# Nanobody variants against an Aquabacterium STAS domain

The target is a STAS domain-containing protein from Aquabacterium sp.

Target sequence: MTSDYALPAELTIYTIGEVHAQCLNWMKQDQAEHIRLRINAGEVTEVDAAGIQLLLSLSKSLLADHRELQLLSPSTALAAACSALGVDSLLGSPERKGAAQ

Starting nanobody (numbered sequentially, not by an antibody scheme): QVQLVESGGGLVQAGGSLRLSCAASGFTYRILATWWYRQAPGKEREWVAAINRSGSKTWYADSVKGRFTISRDNAKNTVYLQMNSLKPEDTAVYYCNVAYLVSGNYFGEYWGQGTQVTVSA

A model of the two together, with the target as the first chain:
């Protein structure tokens, strides 16, 4: 039983290089077995614009392959950052938002 | 060039108040959002509050909700953090961070240098 990848507590300009590499490895391990790439986001306590940019870039890459990014249990800090930047779509909405992707 | 300067920190007794300022200058692009973070000695940096561009929406960490208020004055390009009912556990270096839109969904960001807040019992 393989646990889903979890974003680290710090998702910032200082960590995005490592997090990016971890996300790419997770995508390879998943090998498109699922339309939705699941990533646990509950542990994120520090996030800046670079962190959000990483998630947007990942979502765009997945969409090009007809896949979707699914952030599980997004922390309050992550949710606030997404909302403040106007990219609430990263937080996911039930089925109604999927049609616009 | 680009500057982001925090001020207003200092020493205060428990139960007291401080107002932090985060003044931005030299930015070519429009600032979208501003966050306050803090880091106590030996602890991880933690998010405190956020405000959107217009100031119409604000968000707070549970630990400060009801005690802290974030606001902005766009004419002065300054964001404030009003801290009331301060506790010793609020002792930390407080940092502001701004995000600005470069193009499309590409954001730039800038961190301030930090301002020390010390709350004595």
């Amino acid at each position: 039983m393989t646990s889903d990848y979890a974003l680290p507590a710090e998702l910032t300009i200082y960590t995005i290089g490592e997090v990016h590499a971890q996300c790419l490895n997770w995508m390879k391990q998943d090998q498109a077995e699922h339309i939705r790439l699941r990533i646990n986001a509950g542990e994120v306590t520090e996030v800046d614009a670079a962190g959000i940019q990483l998630l947007l870039s990942l979502s765009k890459s997945l969409l090009a392959d007809h896949r979707e990014l699914q952030l599980l249990s997004p922390s309050t800090a992550l949710a606030a950052a997404c909302s403040a930047l106007g990219v609430d779509s990263l937080l996911g909405s039930p089925e109604r938002k999927g049609a616009a992707q | 060039q680009v500057q982001l300067v925090e001020s207003g920190g200092g020493l205060v007794q428990a139960g007291g108040s401080l107002r932090l300022s985060c003044a931005a200058s030299g930015f070519t692009y429009r600032i979208l959002a501003t966050w306050w973070y803090r880091q106590a000695p030996g602890k991880e940096r933690e998010w405190v509050a956020a405000i959107n561009r217009s100031g119409s929406k604000t968000w707070y960490a549970d630990s400060v909700k009801g005690r802290f208020t974030i606001s902005r004055d766009n004419a002065k390009n300054t964001v404030y953090l009003q801290m009331n009912s301060l506790k010793p556990e609020d002792t930390a270096v407080y940092y502001c961070n701004v995000a600005y839109l470069v193009s499309g969904n590409y954001f730039g960001e800038y961190w301030g240098q930090g301002t020390q807040v010390t709350v004595s019992a």

All structures and effects on binding here are computed predictions, not measurements.

## CDR3 and position 59 of CDR2

The first change is p.Phe107Pro. The binder's Phe107 lies against target Leu56 and Leu85, and its backbone hydrogen-bonds to Gln53. The variant is predicted to engage the target far less strongly than the starting design, which remains the template, the design that receives the next change. No reliable binding arrangement emerges. Proline removes the aromatic ring and the backbone NH, and either loss could matter.

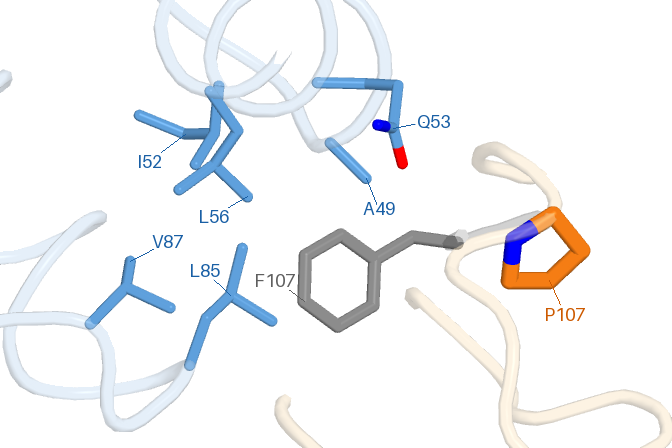
p.Phe107Pro laid onto the earlier pose near target Gln53, Leu56 and Leu85, with the old side chain gray, the new one orange and target residues blue. In every panel, a dashed line is a polar contact in that particular model; the discussion ignores those that don't recur across predictions.

In CDR2, p.Trp59Phe shrinks a ring that rests on target Ala80, Ser83 and Ala84. As modeled, it appears to enhance binding, and the variant becomes the template. Phe59 touches the same three residues, so the contacts alone do not explain the gain. A smaller ring may sit more easily on these short helical side chains.

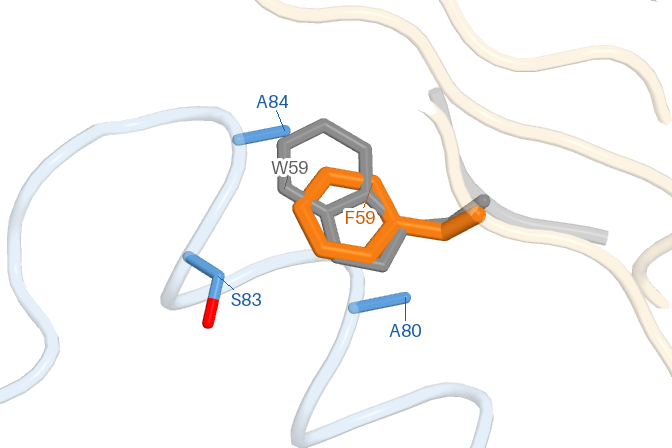
p.Trp59Phe beside target Ala80, Ser83 and Ala84.

The binder's Asn105 hydrogen-bonds through its backbone to target Gln53. The predicted verdict on p.Asn105His is a severely impaired binder, and Asn105 stays. The complex becomes uncertain. Histidine could in principle make the same backbone bond, so asparagine may matter for the shape of the loop.

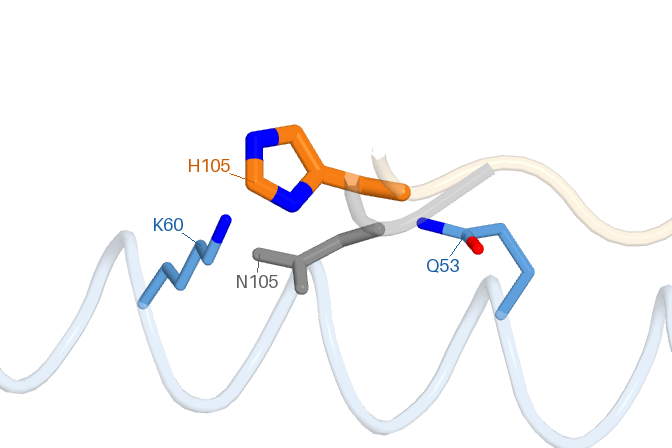
p.Asn105His near target Gln53 and Lys60.

Next, p.Phe107Ile puts a branched aliphatic group in place of the ring against target Leu56 and Leu85. With it applied, predicted binding is reduced, and the template is unchanged. The variant has no dependable placement. Isoleucine keeps both hydrophobicity and the backbone NH, which suggests that this patch also calls for an aromatic ring's reach and flat face.

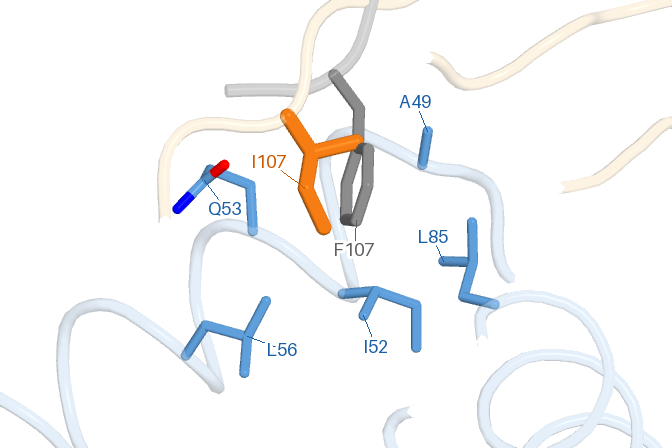
p.Phe107Ile among target Ala49, Ile52, Gln53, Leu56 and Leu85.

The change p.Ala99Leu enlarges a CDR3 residue that only grazes target Ala49 and Leu85. Versus the template, it is predicted to bind far worse, and it is dropped. Its position on the target is unresolved. A light contact need not mean spare room, and leucine may crowd the interface or neighboring binder residues.

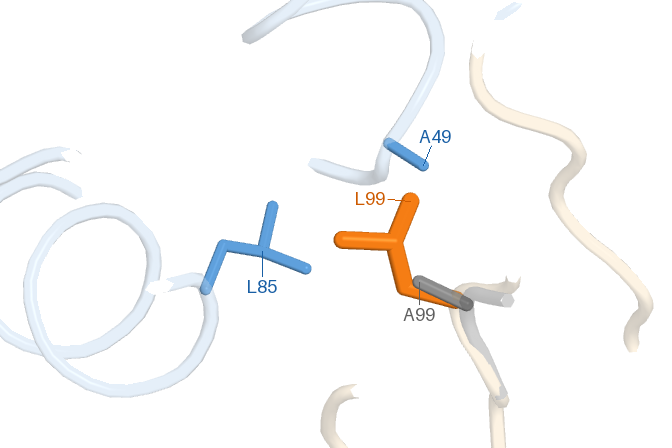
p.Ala99Leu laid onto the earlier pose near target Ala49 and Leu85.

## Around target Ala84 and Ala49

In CDR1, p.Ala33Leu + p.Trp35Tyr alters two neighbors: Ala33 meets target Ala84 and Leu85, while Trp35 covers Ala81 and Leu85. The variant shows greatly reduced binding in the prediction and is not kept. No trustworthy complex forms. Added bulk at 33 and a smaller, hydroxyl-bearing ring at 35 could each spoil the fit against the helix, and their effects cannot be separated.

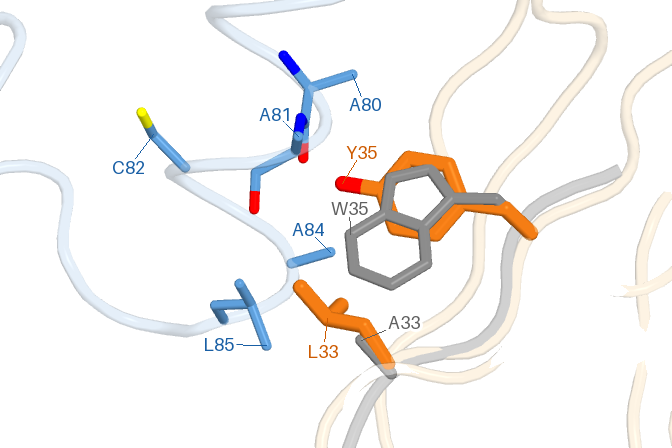
p.Ala33Leu + p.Trp35Tyr laid onto the earlier pose near target Ala81, Ala84 and Leu85.

The pair p.Asn105Asp + p.Gly108Ala replaces the asparagine whose backbone bonds to target Gln53 and a glycine that skims Ala49. This variant is expected to engage the target less strongly than the template, which stands. Its docking is uncertain. A new negative charge or the loss of glycine's flexibility may disturb CDR3.

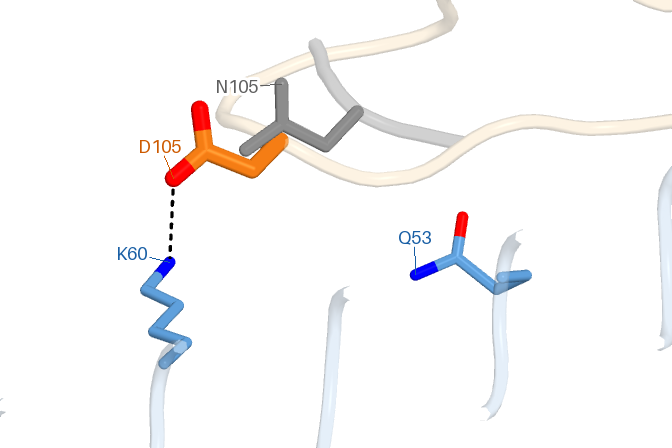
The p.Asn105Asp change near target Gln53 and Lys60.

The binder's Asn52, in CDR2, sits against target Ala84. Modeling p.Asn52Thr suggests that it sharply impairs binding, so Asn52 is retained. No clear arrangement is found. Threonine is similar in size but branches near the backbone and lacks the amide, so the site may depend on asparagine's particular shape or hydrogen bonding.

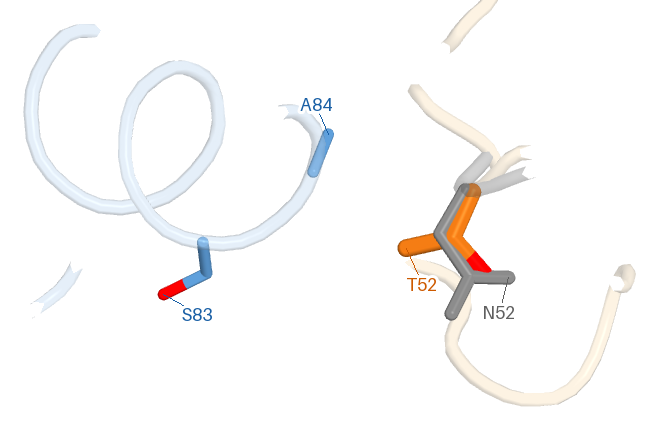
p.Asn52Thr laid onto the earlier pose beside target Ser83 and Ala84.

At the base of CDR3, Asn97 lightly contacts target Asp48 and Ala49. For p.Asn97Tyr, the computed verdict is a greatly impaired binder, and the change is discarded. The variant cannot be placed with confidence. The ring may be too large for the space facing the start of this target helix.

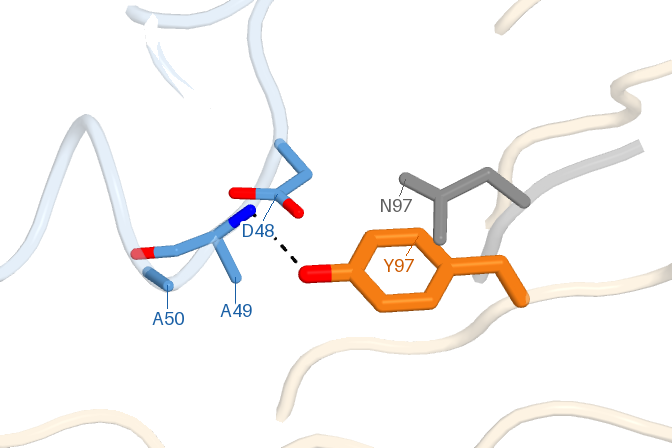
p.Asn97Tyr near target Asp48, Ala49 and Ala50.

The changes p.Ala33Gly + p.Gly108Arg remove the methyl group against target Ala84 and Leu85 and add a long, charged side chain where glycine brushes Ala49. With both applied, predicted binding is much reduced, and neither is kept. The binding geometry is doubtful. Lost hydrophobic contact at 33 and crowding at 108 are both plausible causes.

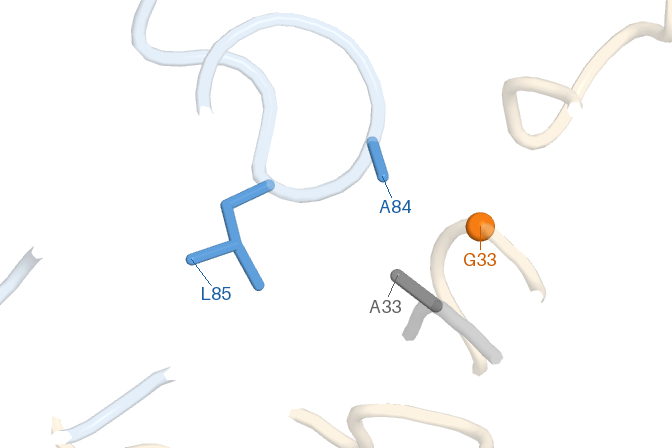
The p.Ala33Gly change beside target Ala84 and Leu85.

Back in CDR2, p.Asn52Tyr puts a large ring where asparagine meets target Ala84. Versus the template, it is expected to bind far worse and is set aside. Again there is no dependable complex. Since both threonine and tyrosine fare badly, size alone is unlikely to be the explanation, and the amide itself may matter.

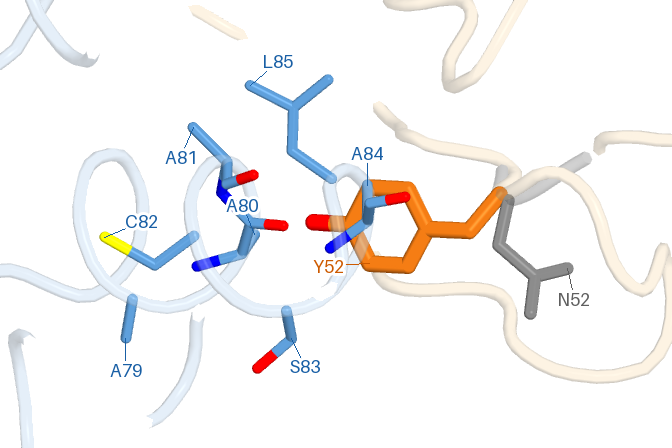
p.Asn52Tyr laid onto the earlier pose along target Ala79 to Leu85.

The single change p.Ala33Ile enlarges the binder's contact with target Ala84 and Leu85. The variant shows reduced predicted binding, and Ala33 stays. Its placement is unreliable, but this time the loss belongs to position 33 alone. The gap against the helix probably suits a methyl group better than a branched chain.

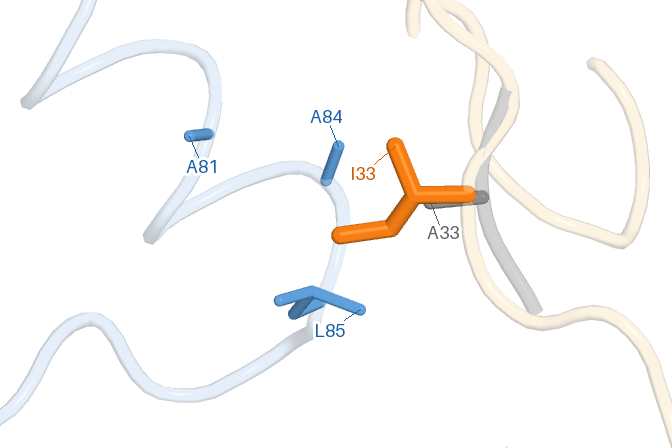
p.Ala33Ile laid onto the earlier pose near target Ala81, Ala84 and Leu85.

## CDR3 and its neighboring loops

The pair p.Asn97Ser + p.Tyr106Ile trims two binder residues with only faint contacts, Asn97 to target Asp48 and Ala49, and Tyr106 to Gln53. The variant is predicted to engage the target far less strongly than the template and is rejected. No convincing arrangement results. Such slight contacts hardly explain the loss, though either residue may support the conformation of CDR3.

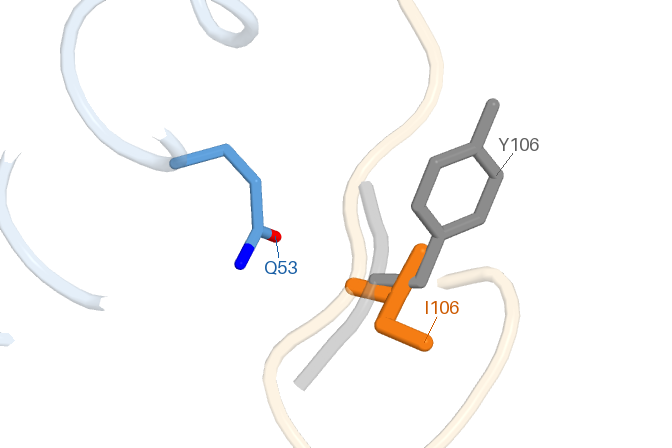
The p.Tyr106Ile change beside target Gln53.

With p.Leu32His + p.Phe107Trp, two binder residues that touch target Leu85 change together; Phe107 also contacts Leu56 and bonds through its backbone to Gln53. In the model, the pair appears to enhance binding, and both changes enter the template. His32 still meets Leu85. Trp107 keeps the earlier contacts and also lies against Gln53 and Val87, although the binder's Glu109 loses a hydrogen bond to the backbone of target Ala49. Wider coverage by the larger ring would fit the proline and isoleucine results, but His32 may contribute too.

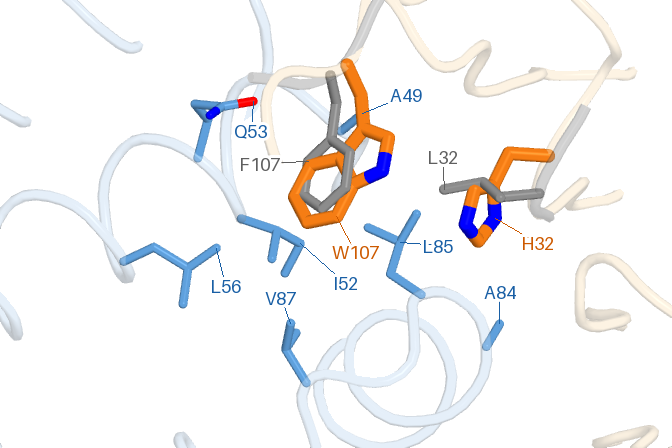
p.Leu32His + p.Phe107Trp near target Gln53, Leu56, Leu85 and Val87.

The change p.Phe59Thr removes the binder's ring from target Ala80, Ser83 and Ala84. The predicted verdict is an impaired binder, so Phe59 remains. Thr59 only just reaches Ala80. The binder's Lys57 gains a hydrogen bond to target Ser83 and a salt bridge with Asp88, but these apparently do not make up for the lost nonpolar cover.

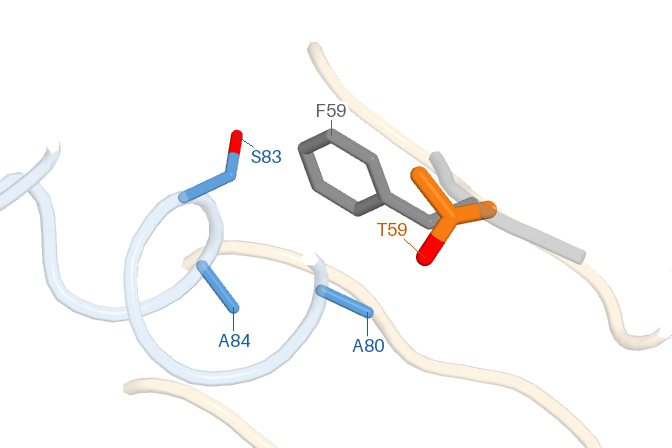
p.Phe59Thr beside target Ala80, Ser83 and Ala84.

The binder's Glu109 contacts target Ile13 and Asp48, which puts two negative charges close together. With p.Glu109Thr applied, predicted binding is enhanced, and the change is carried forward. Thr109 keeps both contacts without the charge, so relief of repulsion is the likely reason.

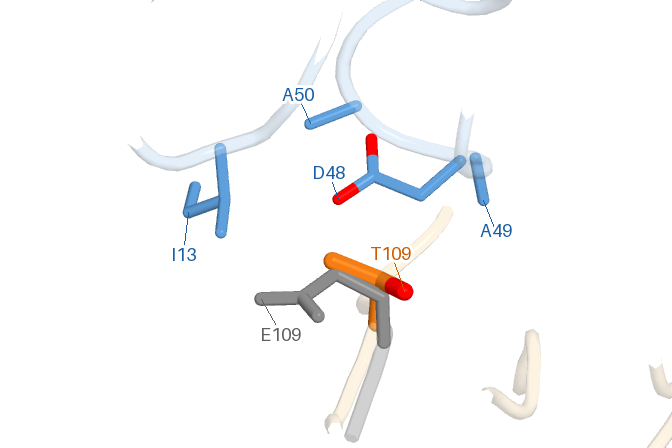
p.Glu109Thr near target Ile13, Asp48 and Ala49.

In p.Ala33Thr + p.Thr109Ile, the binder's alanine against target Ala84 and Leu85 and its threonine against Ile13 and Asp48 both grow. Versus the template, the variant is computed to bind far worse and is not adopted. Yet it gains contacts: Thr33 hydrogen-bonds to the backbone of target Ala84, Ile109 reaches Ala49, and Trp107 adds contact with Ala49 and Leu56. These do not explain the loss. Crowding at 33 would agree with p.Ala33Ile, but a nonpolar group against Asp48 could also be costly.

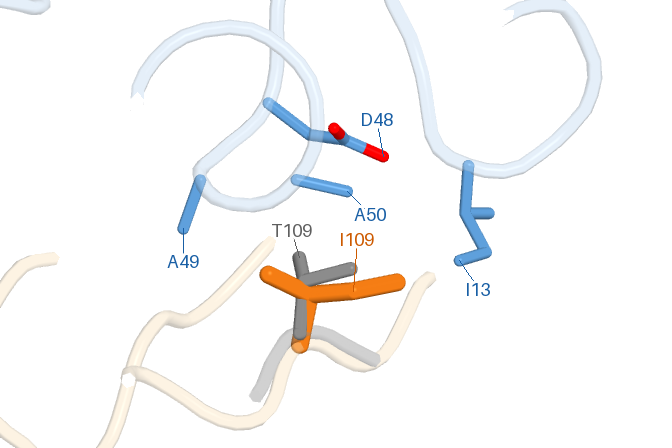
The p.Thr109Ile change near target Ile13, Asp48 and Ala49.

The change p.Phe59Met offers target Ala80, Ser83 and Ala84 a flexible chain in place of the binder's ring. The variant shows essentially unchanged predicted binding, and the template keeps Phe59. Met59 covers all three residues, and the binder's Lys57 again bonds to target Ser83 and Asp88. Position 59 seems to need a fairly large nonpolar group, though not necessarily an aromatic one.

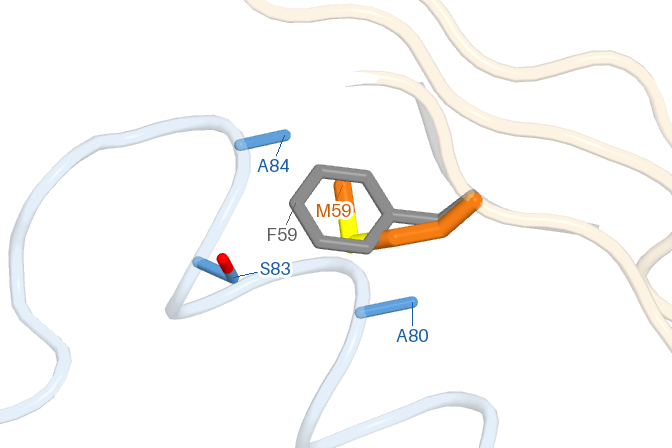
p.Phe59Met beside target Ala80, Ser83 and Ala84.

The pair p.Ala50Val + p.Leu101Glu changes the binder's Ala50, which hardly reaches target Ala84, and Leu101, which has no consistent target contact. The variant is predicted to engage the target more strongly than the template, and it replaces it. Val50 rests on target Ala80 and Ala84, while Glu101 still has no stable partner. The binder's Asn105 regains its backbone bond to Gln53, and Trp107 gains contact with Ala49 and Ile52. Valine plausibly fills a small gap, but an indirect effect of Glu101 cannot be excluded.

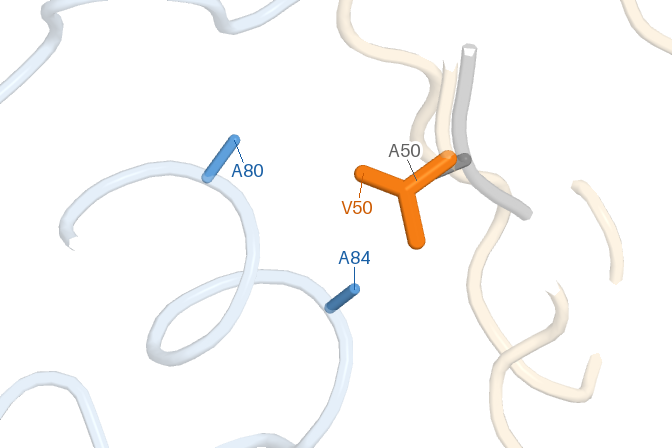
The p.Ala50Val change beside target Ala80 and Ala84.

## The whole interface

The best design carries p.Leu32His + p.Ala50Val + p.Trp59Phe + p.Leu101Glu + p.Phe107Trp + p.Glu109Thr. It is predicted to bind far better than the starting nanobody, with a confidently modeled interface.

Final sequence: QVQLVESGGGLVQAGGSLRLSCAASGFTYRIHATWWYRQAPGKEREWVAVINRSGSKTFYADSVKGRFTISRDNAKNTVYLQMNSLKPEDTAVYYCNVAYEVSGNYWGTYWGQGTQVTVSA

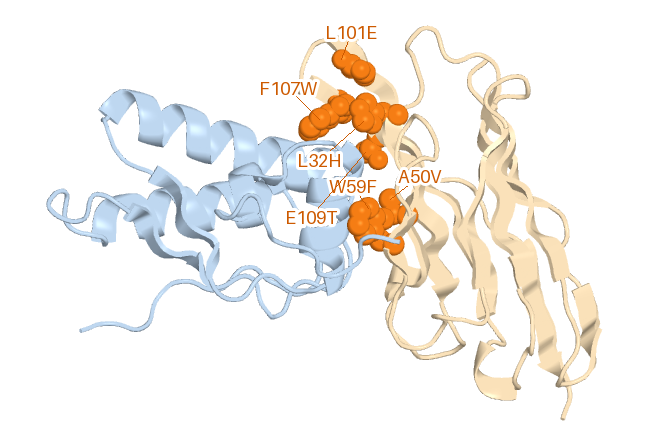
The final complex, with the target pale blue, the binder pale orange and side chains that differ from the start as orange spheres.

The predictions favor close nonpolar cover of the target helix bearing Ala80, Ala81, Ala84 and Leu85. On the binder, this means alanine at 33, the original Trp35 and Trp47, and phenylalanine or methionine at 59. Val50 and His32 are compatible, though each was tested only with a partner change. The neighboring patch of target Ala49, Ile52, Leu56, Leu85 and Val87 appears to want a large aromatic at binder position 107, with backbone hydrogen bonds from 105 and 107 to Gln53.

At the target's acidic loop, the predictions favor neutral threonine at binder position 109. Three framework residues, never varied, also hold this loop: Arg45 forms a salt bridge with target Glu46, Tyr37 bonds to the backbone of Val47, and Trp111 bonds to Asp48.

The predictions argue against a negative charge at binder position 109, bulk at 33, 97 or 99, a short polar residue at 59, and proline or isoleucine at 107. They also favor leaving Asn52 and Asn105 in place and treating Gly108 with caution.